Designing a minibinder for the STAS/SEC14 domain-containing protein of Oceanicoccus sagamiensis

Target sequence: MLKLKPPKLVVLMSIKSVWESKHQLYNLYLGKVGVDDLIEATLHFSGSAKADDLHTIICDWTLADIADMTVADLDRLVAHVGAWAKTSPDVKQAVVMPGDESRQGLASMYGFLSDNLPWQVEVFASLEEARAWLDA

Starting binder sequence: MRVTREKVSLEELKEKLKELGLLEAVEEASEWDEDTSQYVKIKNENGDEIRAIIFPLDGGFILIIEEPVN

Predicted starting complex, target first:
Amino acid sequence: MLKLKPPKLVVLMSIKSVWESKHQLYNLYLGKVGVDDLIEATLHFSGSAKADDLHTIICDWTLADIADMTVADLDRLVAHVGAWAKTSPDVKQAVVMPGDESRQGLASMYGFLSDNLPWQVEVFASLEEARAWLDA
Amino acid sequence: MRVTREKVSLEELKEKLKELGLLEAVEEASEWDEDTSQYVKIKNENGDEIRAIIFPLDGGFILIIEEPVN
């Protein structure tokens, strides 16, 4: 009856997260994801003690609906990611965004907007390619 | 490598974990609450690496399996 333990990760209705190791965070985005949810997750992880050991992040958008996401939303997100990157600078972020040209264009815009940050940000059409990049 | 993403019940989760040889995870799965995310990495019978990522969702789970392509 009583659940064994509360989750240690932020569980937002549209974002599921798990630490695959001391150094690697995997995020899955589900359904319609708003920028405020992304910012909340960013603040949660950047404030976590585990952020000190973070080196790789996988952001898997395969199951996400991003139809309402705008460039202005991405600007807001990048401001918070930038603050996080100042305290956790040695990070590779793999963005998995399969789909049509519109979806890939938005992911590429995120990569462009984050170009001045210390993180290495790359966009992939599949989790397989992201894993290969992170293992290289 | 092939990646599948499925929504499964607890019983379906146990069956899939058993099929993958994740026997400790099968025993532990009954104790996982709906707020607990899991990551499991093991080697299959051929020595190839398999990953299972498990998230609770709507009374069941999302099961993500990454396994080698034959």

All structures and binding outcomes here are computed predictions, and none has been measured in an experiment.

1. Is E31A+Y39R+I62Y good or bad for predicted binding? Very bad, so the starting binder remains the parent. In its sheet, Y39 lies against target E20 and I62 against target L28 and L30, while helical E31 makes no lasting contact. The mutant cannot be placed reliably. A bulky tyrosine may fit the leucines poorly, but any of the substitutions could be responsible.

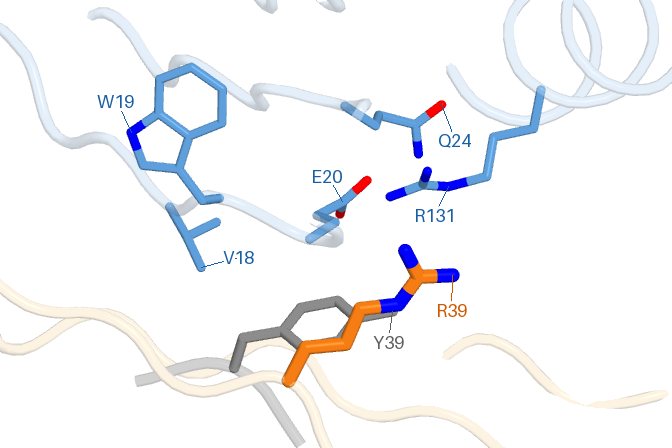
Y39R near target V18, E20 and R131, with the old side chain gray, the new one orange and target residues blue. Dashes in these pictures mark polar contacts in a single prediction; the text follows the consensus of the predictions, so the two can differ.

2. Is modelled binding worse or better with W32M+F55I? Much worse, and the parent stays. The binder's loop residue W32 has no stable contact, but F55, on strand 3, covers target K16, S17, V18, Y26 and L28. No convincing complex emerges, perhaps because isoleucine cannot span this largely nonpolar patch.

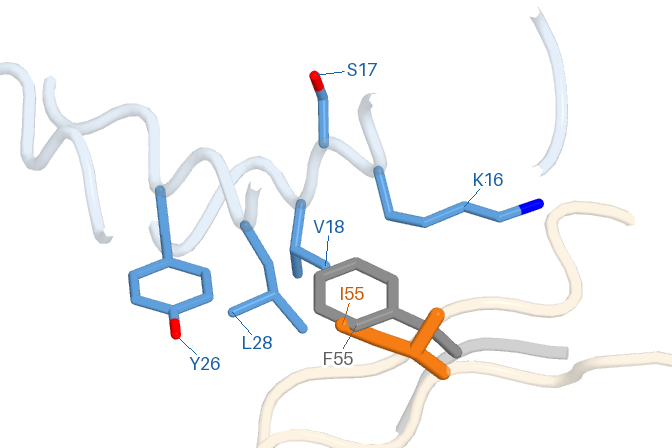
F55I with target K16, S17, V18, Y26 and L28.

3. Can R51V+I64A+E66D be regarded as beneficial for predicted engagement? No, it is severely detrimental and is discarded. In the parent, R51 sits against the like-charged target R131, I64 rests on target Y26 and L28, and E66 touches target L127 and forms a salt bridge with R131. Shortening all three plausibly costs both packing and reach, though the mutant's placement is too uncertain to tell.

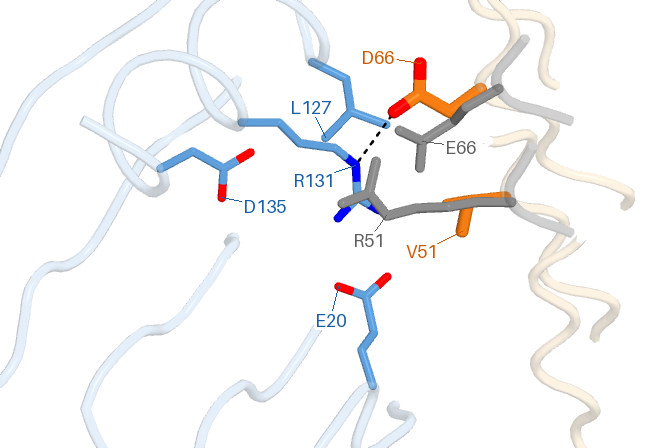
E66D and R51V near target L127, R131 and D135.

4. Does E28D+L57D leave predicted affinity intact? No, affinity increases, and this mutant becomes the parent. Binder position 28, in helix 2, has no steady contact either way. On strand 3, L57 only grazes target K16 and L30, whereas D57 lies against K16 and forms a salt bridge with it. That charge pairing is the likeliest explanation, though it is not tested alone.

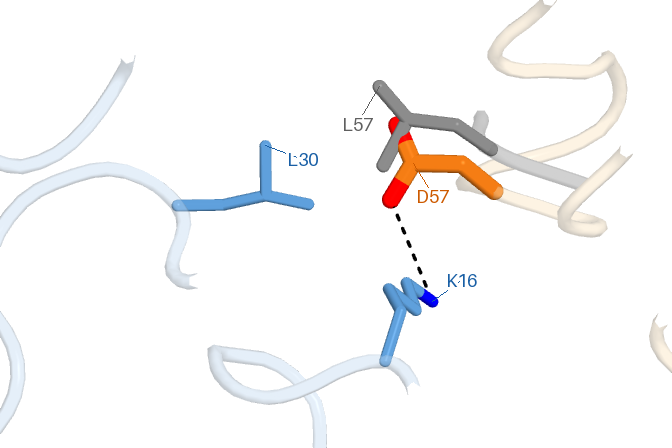
L57D with target K16 and L30.

5. Good or bad for computed binding: S37M+R51E? Very bad, so neither substitution is kept. The parent's small S37, on strand 2, nestles against target V18, where methionine may lack room. Reversing the binder's charge at 51 might seem to suit target R131, yet the pair yields no trustworthy complex.

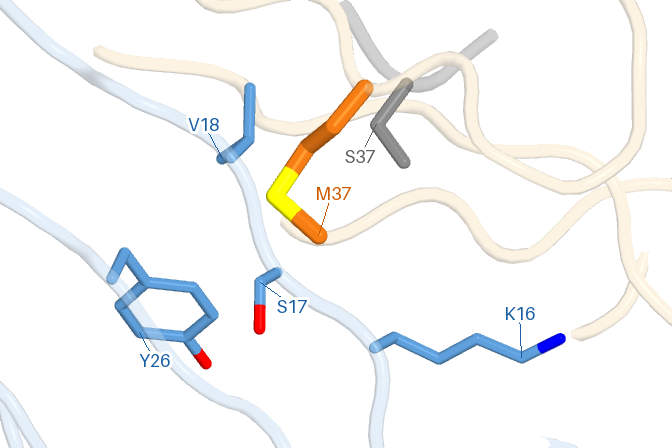
S37M near target S17, V18 and Y26, with the mutant superposed on the parent's pose.

6. Is predicted binding worse or better with R5Y+A25Y? Better, making this the new parent. On binder strand 1, R5 forms a salt bridge with target D60, hydrogen-bonds to T62 and touches T62 and L63. Y5 gives up the salt bridge but hydrogen-bonds to both D60 and T62, and lies against them and L63. A ring with a polar tip seems to suit this mixed surface. Binder position 25, in helix 2, has no lasting contact, although an indirect contribution is possible.

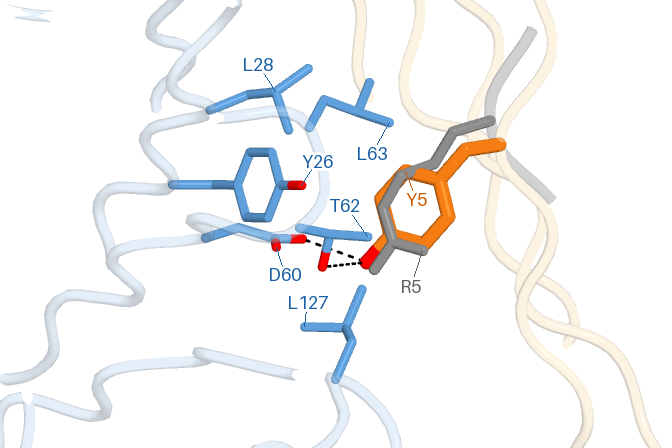
R5Y with target D60, T62 and L63.

7. Is M1L+F55M beneficial for modelled engagement? No, it is detrimental, and the parent stands. At the binder's N-terminus, L1 still touches target E128 and reaches R131, but loses the backbone hydrogen bond from M1 to E128. M55 keeps the same neighbours as F55, though a flexible chain may cover them less well than a ring. A new salt bridge from binder R51 to target D135 does not make up the difference.

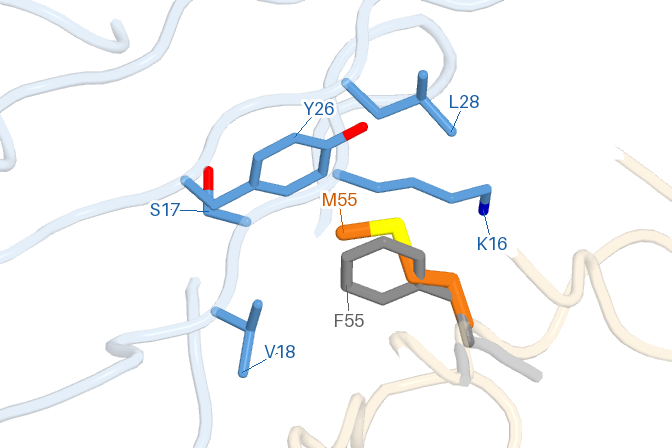
F55M with target K16, S17, V18, Y26 and L28.

8. Does A29V+Q38E leave predicted affinity intact? Yes, it is essentially intact, and the parent is retained. Binder position 29, in helix 2, makes no regular contact, and position 38, on strand 2, only brushes target V18 with either side chain. Binder S37 gains a hydrogen bond to the backbone of target S17, without evident benefit.

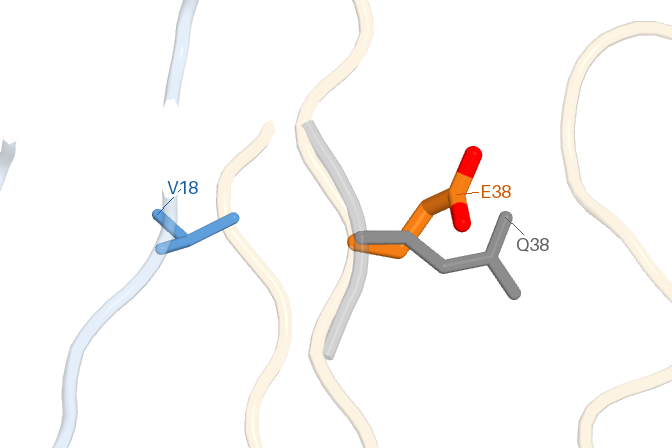
Q38E beside target V18.

9. Is P56Y+D57L good or bad for predicted binding? Neither, so the parent is unchanged. Binder position 56 keeps its backbone hydrogen bond to target K16, while leucine at 57 gives up the salt bridge to that lysine. New hydrogen bonds, from the backbone of binder E34 to target K16 and from binder S37 to target S17, may compensate. The salt bridge thus looks dispensable here.

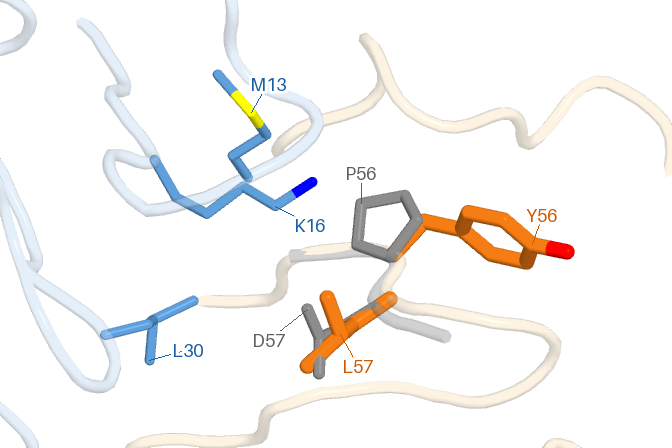
D57L and P56Y near target M13, K16 and L30.

10. Is computed binding worse or better with Y39F+F55V? Worse, and the mutant is set aside. Binder F39 still meets target E20 but no longer V18. V55 reaches only target K16, abandoning S17, V18, Y26 and L28, which is probably the main cost. Binder D57 also shifts from target K16 to L30, losing its salt bridge, while binder R51 gains one with target D135.

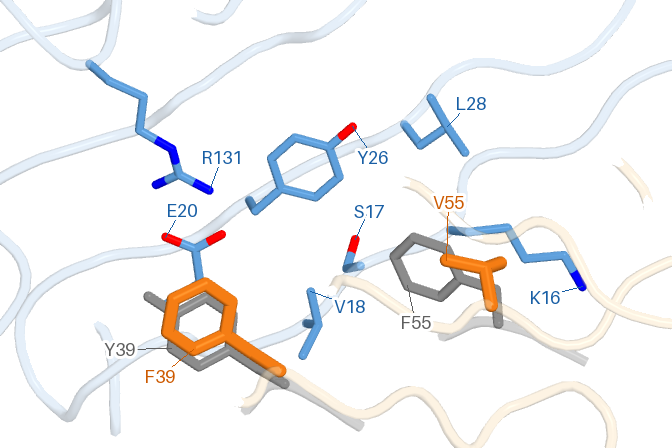
F55V and Y39F with target K16, V18, E20, Y26 and L28.

11. Can S30E+E49T+P56A be regarded as beneficial for predicted engagement? Yes, it is beneficial and becomes the parent. On binder strand 3, E49 lies near the similarly negative target D135, so neutral threonine may relieve repulsion. A56 preserves the backbone hydrogen bond to target K16, and helical position 30 has no steady contact before or after. Binder S37 also gains its hydrogen bond to the backbone of target S17. The credit cannot be assigned to one substitution.

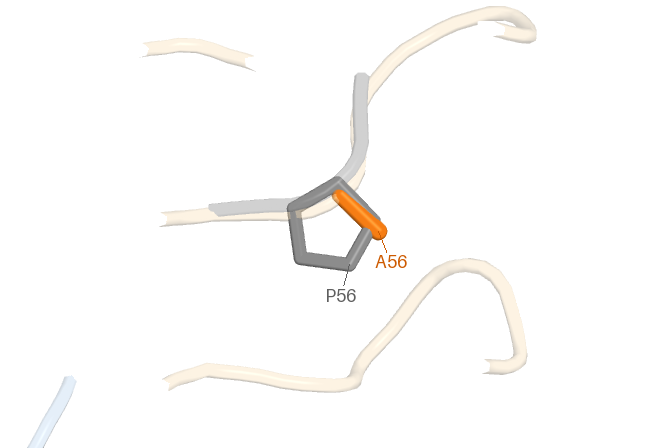
P56A, with no target residue near enough to be drawn.

12. Does V8P+S37V+I64N leave modelled affinity intact? No, affinity drops sharply, and the parent stays. The binder docks differently: V37 pairs backbones with target S17 but meets F45 instead of V18, and polar N64 loses the isoleucine's hold on target Y26 and L28. Binder position 8 has no lasting contact, though proline could disturb strand 1.

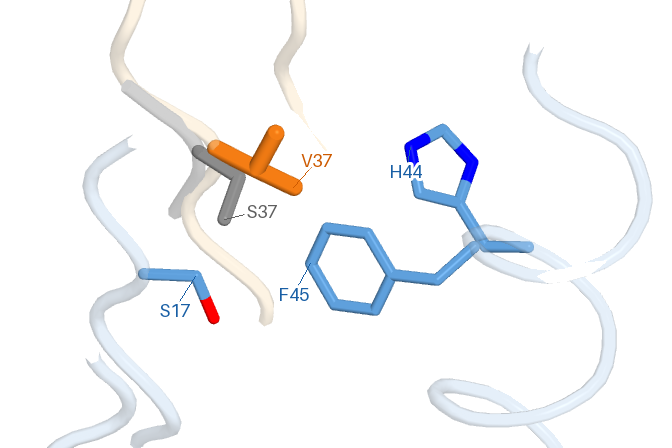
S37V near target S17, H44 and F45, with the parent superposed on the mutant's pose.

13. Good or bad for predicted binding: M1N+A56D+I62L? Bad, so it is not carried forward. Binder N1 and D56 keep their backbone hydrogen bonds, but N1 no longer touches target R131. Binder L62 adds target L63 to L28 and L30. Meanwhile, binder D57 parts from target K16, and binder I64 from target Y26. These scattered losses may together explain the decline.

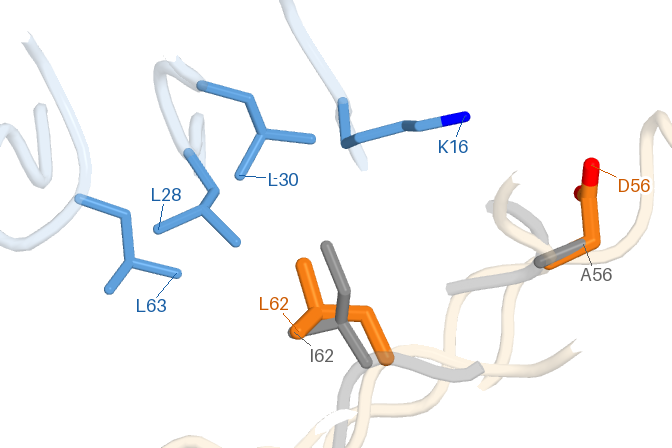
I62L and A56D with target K16, L28, L30 and L63.

14. Is modelled binding worse or better with Y5H+E66A? Far worse, and the parent holds. The binder adopts another pose, in which H5 still hydrogen-bonds to target D60 but not T62, and touches L28 instead of L63. Binder A66 loses the glutamate's packing against target L127 and R131, along with its salt bridge. Weakening both anchors probably lets the sheet move.

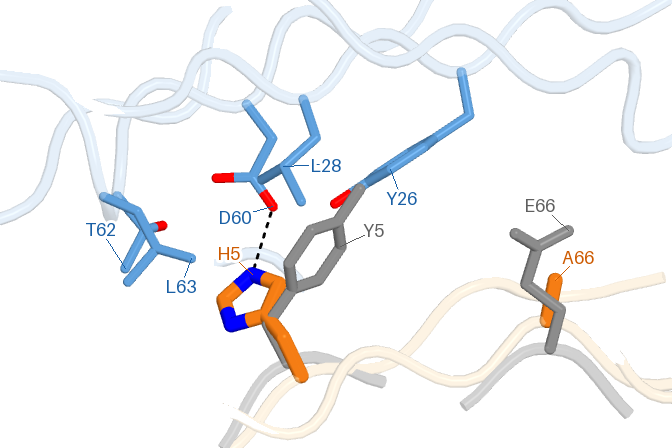
Y5H and E66A near target L28, D60, T62 and L63, with the parent superposed on the mutant's pose.

15. Is V3I+Y39H beneficial for computed engagement? No, it is inconsequential and is not adopted. Binder I3 touches target E128 as well as L127, and H39 stays against target E20, adding a hydrogen bond to its backbone. Binder R51 gains a salt bridge with E20, while binder E66 slips off L127. The extra contacts bring no net gain.

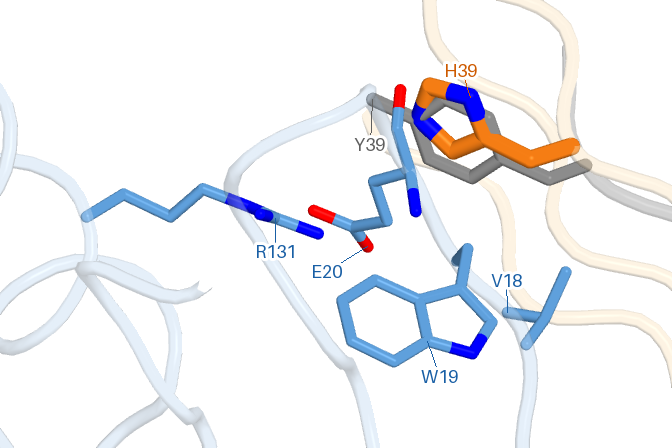
Y39H with target V18, W19, E20 and R131.

16. Does S37L+I64F+E66Y leave predicted affinity intact? No, affinity falls steeply, and the parent is kept. The binder is repositioned, with L37 pairing backbones with target S17 and meeting F45 instead of V18. F64 loses target Y26 and L28, and Y66 merely skims target E40, with no salt bridge to R131. The larger side chains may not fit the original arrangement.

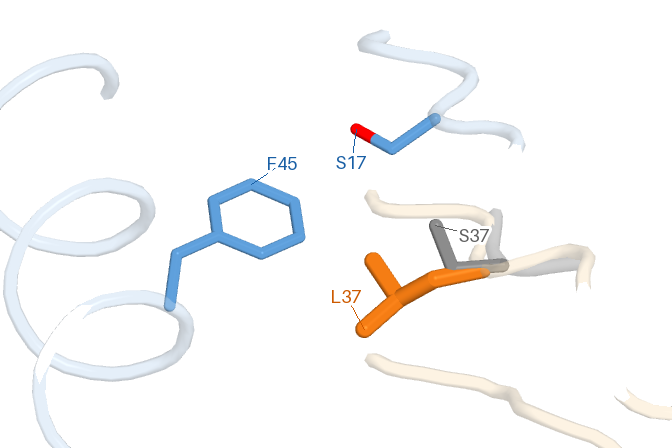
S37L near target S17 and F45, with the parent superposed on the mutant's pose.

The best design is mutant 11, which carries R5Y+A25Y+E28D+S30E+E49T+P56A+L57D. It is predicted to bind far better than the starting binder, with a confidently modelled interface.

Final binder sequence: MRVTYEKVSLEELKEKLKELGLLEYVEDAEEWDEDTSQYVKIKNENGDTIRAIIFADDGGFILIIEEPVN

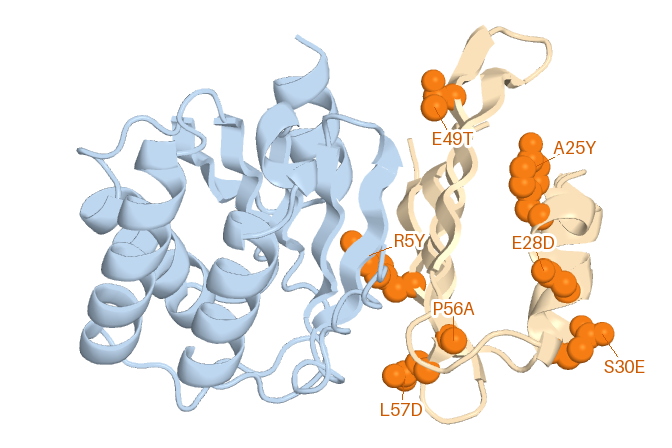
The final complex, with the target pale blue, the binder pale orange and side chains that differ from the start as orange spheres.

What does this target want from a binder? The predictions favor a sheet that lays F55, I62 and I64 over the target's V18, Y26, L28 and L30, with I53 also on Y26. Around this nonpolar centre, they favor binder Y5 at target D60, T62 and L63, a small S37 at target S17 and V18, and binder E66 paired with target R131. Binder M1 and V3 cover target E128 and L127, and position 39 accepts tyrosine or histidine against target E20. Position 56 bonds to target K16 through its backbone and tolerates varied side chains, while D57 offers a plausible but nonessential charge partner.

The predictions argue against replacing the binder's ring at 55, enlarging 37, altering I64, removing E66 or placing an acid at 49 near target D135. Mutants that replace binder R51 also fare badly, despite its like-charged neighbour. Because every substitution comes with others, each of these preferences remains an inference.